# A minibinder against SoxS

The target was the regulatory protein SoxS from Enterobacterales.

Target sequence: MQITPLLRELIVSSLALAERYEPGSRDERIYELILDEIRGMTVLPFGLLEPRSEALRRLCHKVREMPGEVWSSQQAAKESNMSERTLNRHFQQQTTLTWSEWVRRAKLMEALVRLAQGQSVLRVALDLGYGSHSAFSAMFRRVMGVAPSDYFRPPA

Starting binder: MSKYTYKVHVEDIEDEKGPAERILVIGIDEDGNQSVVEASLYPKLSLSERFKRLRKVAKLLLKS

All structures and binding effects described here were computed, not measured.

## The sheet and its first strand

The first variant changed binder K to S at position 7, D to E at 15, R to E at 22 and L to A at 41, and scored far below the start. Originally, first-strand K7 lay against target Y151 and third-strand L41 against target L35. Shortening them may have cost that packing, but the model could not place the variant reliably.

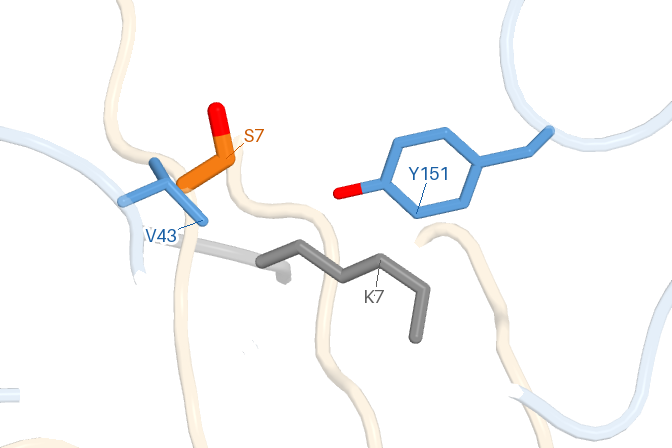
K to S at position 7 near target V43 and Y151, with the old side chain gray, the new one orange and target residues blue. Only one of the repeated predictions is pictured each time, with dashes for its possible hydrogen bonds; the description keeps to bonds found in a majority of the models.

Combining K to E at position 7, V to I at 10 and L to F at 62 also ranked far worse. Binder V10 had rested on target I38 and R39, and the helix residue L62 on target I11 and V12. No dependable complex emerged, though losing K7 was a shared suspect.

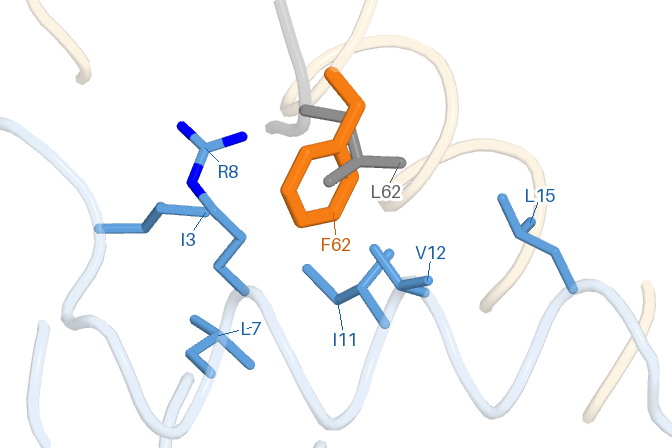
L to F at position 62, overlaid on the earlier pose, near target I11, V12 and L15.

With H to W at position 9, E to Q at 21, I to V at 28 and L to Y at 62, the design was less likely to bind, by the model. Binder H9 had hydrogen-bonded to target Y151, and second-strand E21 had paired with target R39. Either interaction may have suffered, but the new placement was uncertain.

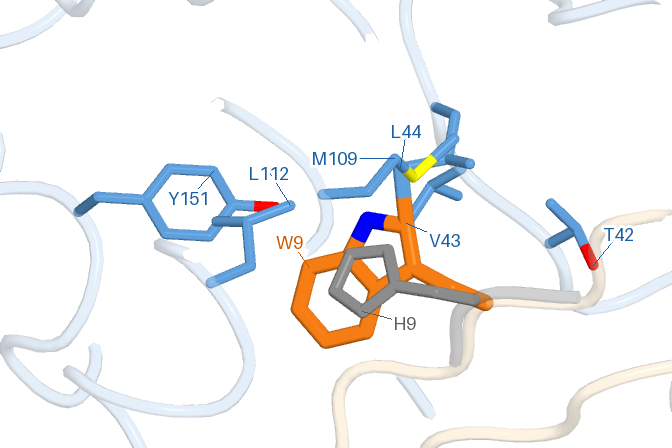
H to W at position 9 among target L44, M109, L112 and Y151.

A lone mutation, Y to M at position 6, scored above the start and became the current lead. This first-strand tyrosine had shared a backbone hydrogen bond with target M1, which the methionine only grazed. Elsewhere, binder S64 gained contacts with target Q2 and I3, and binder F51 traded target E28 for S14. The local contacts did not explain the gain.

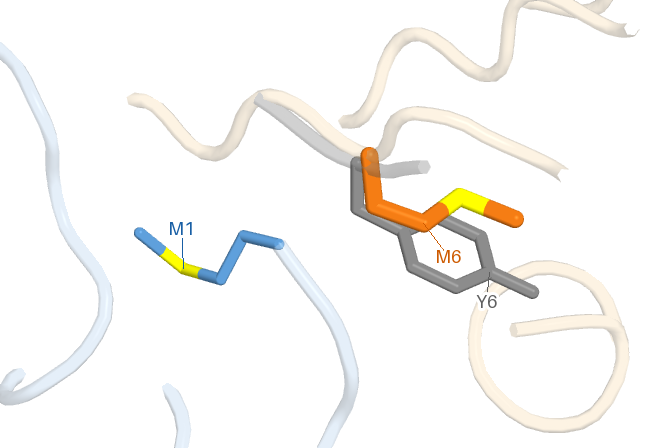
Y to M at position 6 beside target M1.

## Charged and polar positions around the sheet

Next came E to K at position 16, Q to R at 34 and R to N at 50, which ranked better and were all carried forward. In the binder's loop, K16 replaced a like-charge encounter with target E65 by a salt bridge. Third-strand R34 hydrogen-bonded to the backbone of target L115 and packed against A116 and F152, all of which glutamine had merely brushed. In the helix, N50 largely withdrew from target Y31. The new interactions plausibly helped, though none was tested alone.

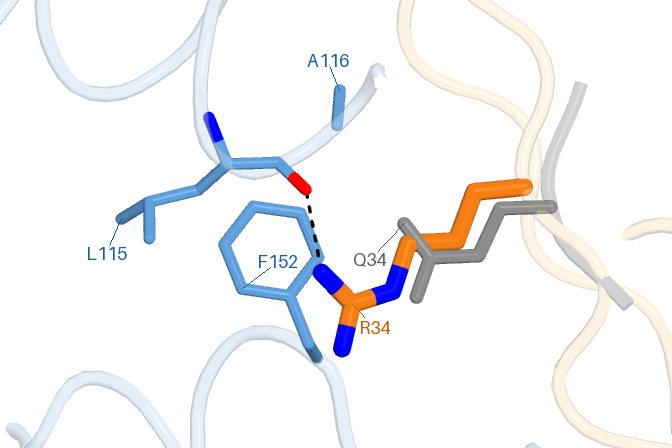
Q to R at position 34 with target L115, A116 and F152.

On its own, K to M at position 7 scored far below the current lead. Methionine still lay against target Y151, but binder T5, M6 and V8 lost contacts with target P155, M1 and T42, respectively. Hydrophobic contact was apparently not enough, and lysine may have helped seat the whole strand.

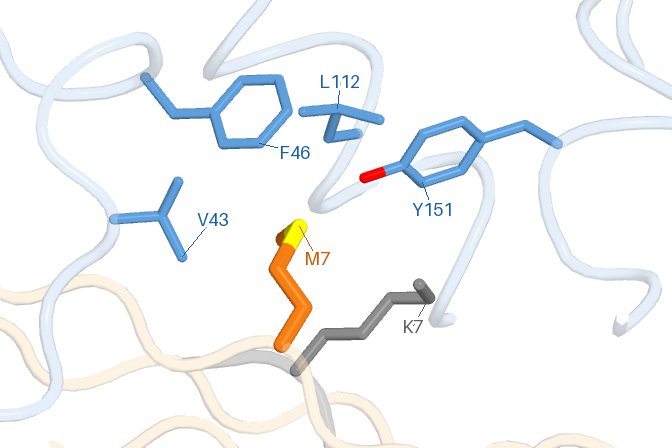
K to M at position 7 near target V43, F46, L112 and Y151.

A variant carrying V to H at position 8, E to G at 14, R to F at 22 and N to V at 50 ranked far worse. Binder V8 had packed against target M41 and T42 and paired backbones with V43, while binder E14 had formed a salt bridge with target R57. Disturbing both parts of the first strand may have been responsible, but there was no trustworthy pose to inspect.

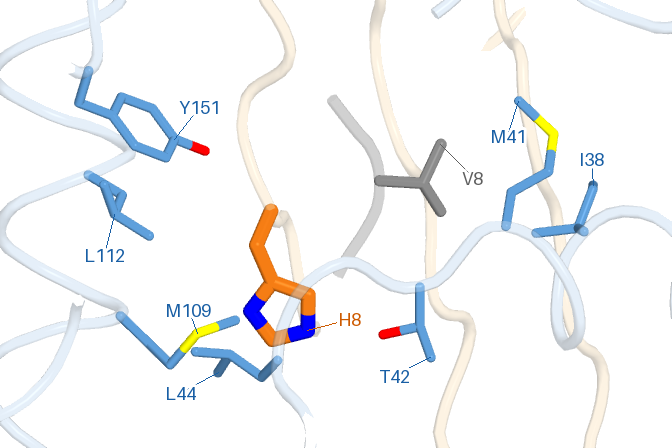
V to H at position 8, overlaid on the earlier pose, near target I38, M41 and T42.

Predicted binding was also far less likely after K to G at position 7, V to S at 8, E to P at 11 and R to M at 55. Binder E11 had paired with target R64, and helical R55 had rested on target L15. The model settled on no clear arrangement. Flexible glycine and proline, which lacks an amide hydrogen, both suit strands poorly and may have unsettled this one.

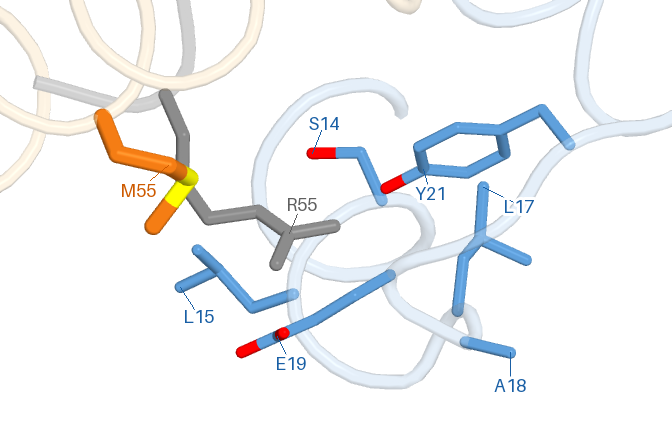
R to M at position 55, overlaid on the earlier pose, near target S14, L15 and A18.

Changing K to R at position 7, E to D at 21, D to P at 29 and E to D at 30 put the design far below the current lead. Binder E21 had bridged to target R39, whereas D29 and E30 had only skimmed target P154 and P155. Keeping a positive charge at position 7 did not rescue this combination, but with the proline alongside it and no reliable complex, the cause stayed open.

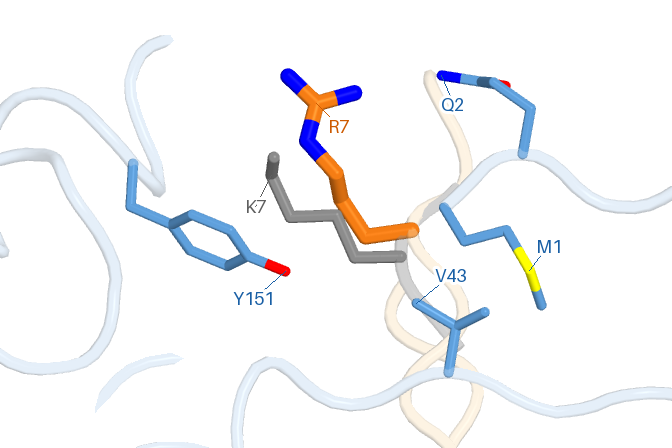
K to R at position 7 near target M1, Q2, V43 and Y151.

The set of E to D at position 14, E to F at 21, E to D at 38 and L to I at 54 ranked about level and was not kept. Binder D14 preserved the salt bridge with target R57. F21 gave up its charge pairing but packed against target L35 and R39, while binder D12 picked up a salt bridge with that arginine, perhaps compensating. Binder D38 met target V113, and I54 stayed on target Y31.

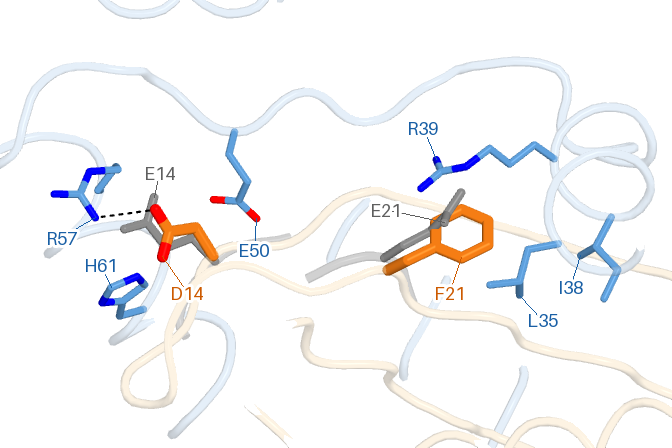
E to D at position 14 and E to F at 21, with target L35, R39, R57 and H61.

## The helix face and the neighboring strand

Together, D to N at position 12, P to K at 19, F to M at 51 and A to L at 58 ranked better and became the current lead. On the binder's helix, M51 kept phenylalanine's partners, target Y21 and Y31, and L58 presented a larger hydrophobic side chain to target I11. In the sheet, N12 hardly reached the target and K19 made no lasting contact. A snugger helix fit was one possible reason, but the similar contacts singled out no mutation.

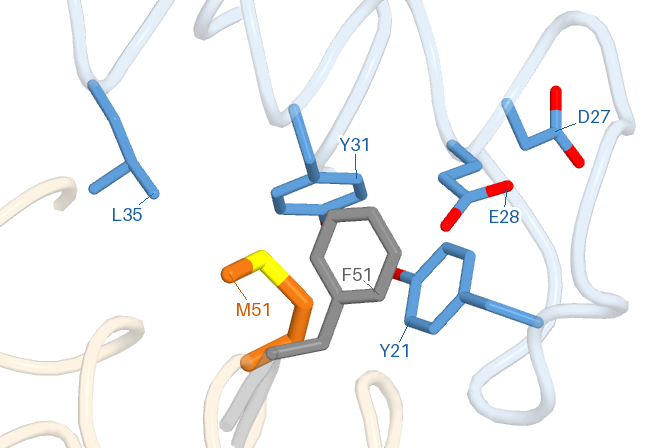
F to M at position 51 near target Y21, E28 and Y31.

The following variant, K to N at position 7, E to Y at 11, K to M at 16 and L to F at 61, scored far below this lead. Binder N7 let go of target Y151, Y11 touched target R64 without the salt bridge, and M16 left target E65. Near the helix end, F61 added target M41 to its partners, apparently too little to offset those losses.

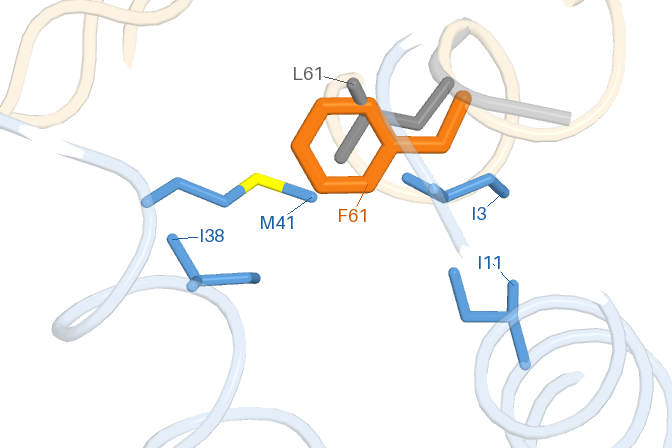
L to F at position 61, with the old binder overlaid on the new pose, near target I3, I11, I38 and M41.

Pairing L to F at position 61 with E to S at 14 and M to Y at 51 ranked worse. Binder Y51 gained hydrogen bonds to target S14, but the new serine exchanged the salt bridge with target R57 for a hydrogen bond to target E50. Binder F61 again reached target M41, and binder T5 again lost target M1 and P155. The ring may have nudged the first strand, although it was never tested alone.

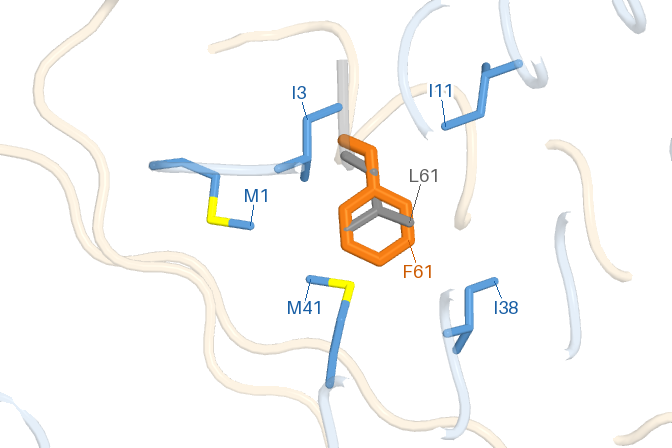
L to F at position 61 among target I3, I11, I38 and M41.

After M to Y at position 6, E to H at 11, K to D at 16 and S to V at 64, the ranking was essentially unchanged, and the current lead stayed. Binder H11 packed against target L44 and M109 without a salt bridge, D16 left target E65, and terminal V64 traded hydrogen bonds for contact with target Q2. Unless effects cancelled, neither the earlier choices at 6 and 16 nor the bridge to target R64 was indispensable.

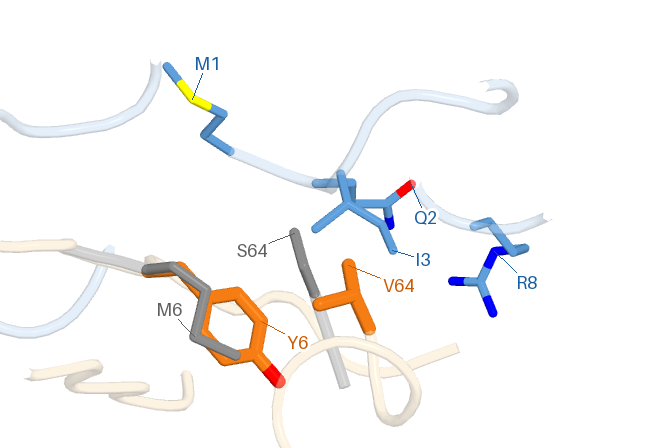
S to V at position 64 and M to Y at 6, with target M1, Q2, I3 and R8.

The model judged I to A at position 13, K to E at 16, R to Q at 34 and M to R at 51 less likely to bind. Binder A13 still touched target R64, and R51 added hydrogen bonds to the backbones of target S14 and A18. However, E16 again faced the like-charged target E65, and Q34 lost the bond to target L115. Those two reversions plausibly contributed to the drop.

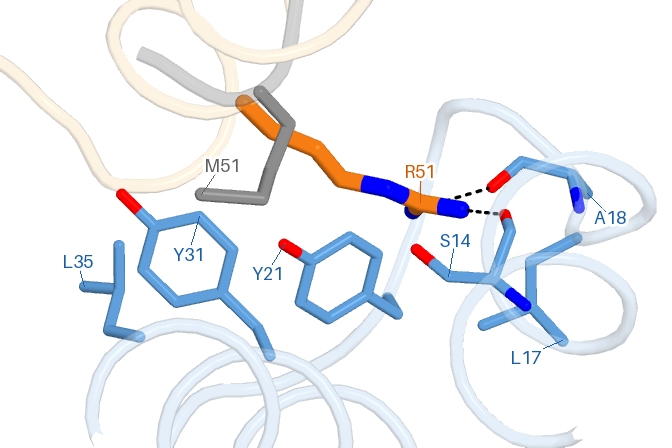
M to R at position 51 near target S14, A18, Y21 and Y31.

Introducing V to Y at position 8, I to Y at 13, S to R at 48 and S to W at 64 ranked far worse. The two tyrosines kept their respective partners, target M41 and R64, and helical R48 shifted a hydrogen bond from the backbone of target Y21 to E19. Binder W64 lost serine's hold on target I3 and R8. The combined bulk may have been hard to accommodate.

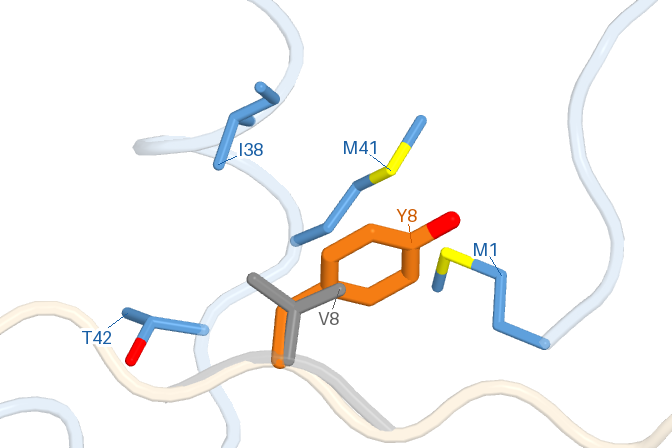
V to Y at position 8 near target M1, I38, M41 and T42.

## The third strand and the helix ends

By itself, L to W at position 41 scored below the current lead. Both side chains lay against target L35, but with tryptophan, binder V10, K16 and I26 lost packing against target R39, E65 and Y151, respectively. The larger ring probably shifted the sheet without finding a new partner.

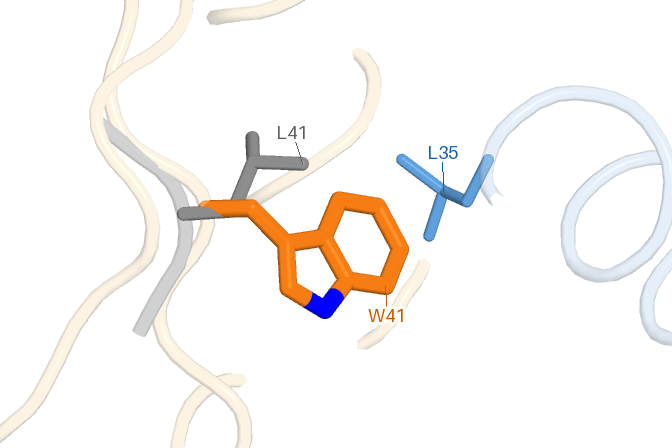
L to W at position 41 beside target L35.

Another single mutation, E to K at position 38, scored about the same as the current lead and was not adopted. The third-strand glutamate had scarcely reached target V113, whereas lysine formed a salt bridge with target E110. Such a pair can add little, perhaps because water already satisfies both charges.

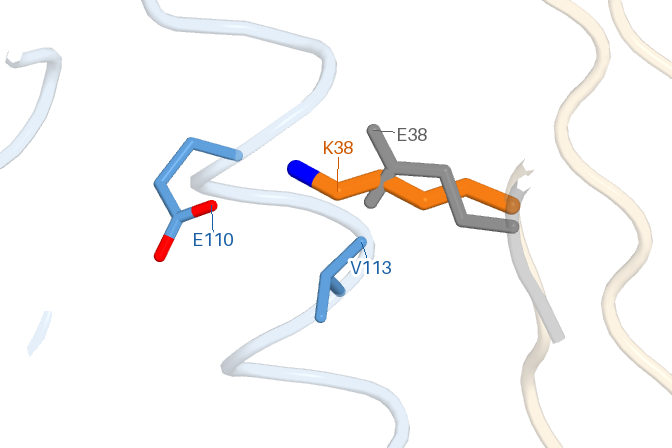
E to K at position 38 with target E110 and V113.

A variant with D to Y at position 29, S to I at 48, L to E at 62 and S to M at 64 also ranked level, leaving the current lead in place. Binder Y29 remained peripheral, and I48 replaced a hydrogen bond with packing against target E19, R20 and Y21. At the helix's other end, E62 kept its backbone bond to target R8, which M64 only brushed. Gains and losses may have balanced.

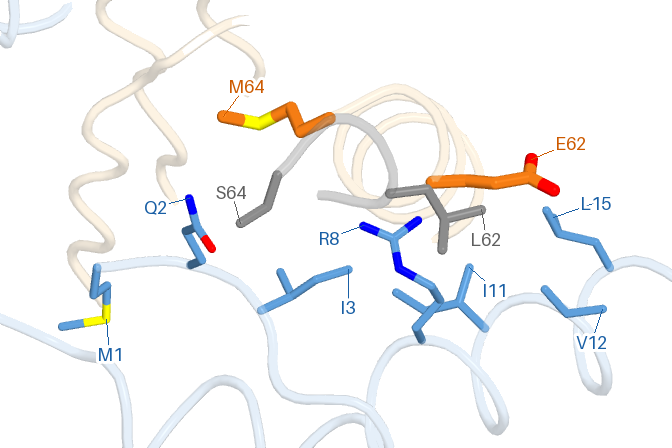
L to E at position 62 and S to M at 64, near target I3, R8, I11 and L15.

## The whole interface

The best design ranked far better than the start. It carried Y to M at position 6, D to N at 12, E to K at 16, P to K at 19, Q to R at 34, R to N at 50, F to M at 51 and A to L at 58.

Final binder: MSKYTMKVHVENIEDKKGKAERILVIGIDEDGNRSVVEASLYPKLSLSENMKRLRKVLKLLLKS

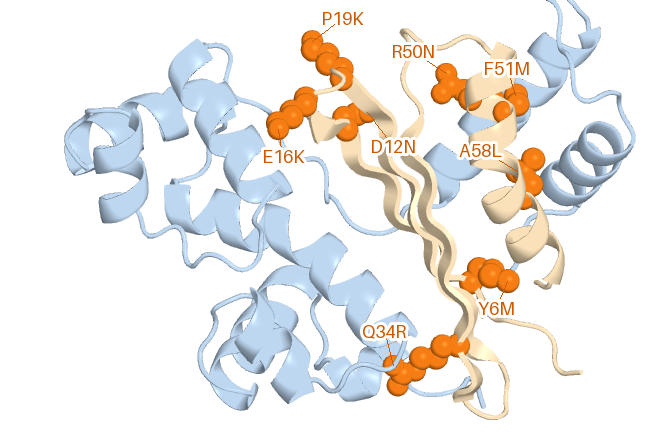
The final complex, with the target pale blue, the binder pale orange and side chains that differ from the start as orange spheres.

The predictions favored keeping the core of the binder's first strand: K7 and H9 against target Y151, and compact valines at 8 and 10 against the target stretch from I38 to T42. Every variant that replaced K7 or V8 ranked far worse, although only K to M at position 7 was tested alone. Hydrophobic binder L24, I26 and I28 covered the target patch around L112, A116 and F152.

Around that core, the favored designs had an acid at binder position 14 for target R57, lysine rather than glutamate at 16 beside target E65, and arginine at 34 reaching the backbone of target L115. On the helix, they used nonaromatic hydrophobic residues: M51 and L54 against target Y31, and L58 and L61 against target I11. These preferences all came from combined mutations.

The predictions argued against tryptophan at binder position 41 and, less directly, against larger rings at 8, 9 and 61 or glycine and proline in the first strand. An extra salt bridge or hydrogen bond was no guarantee of better predicted binding. What this target appeared to want was side chains sized to keep the sheet and helix seated together.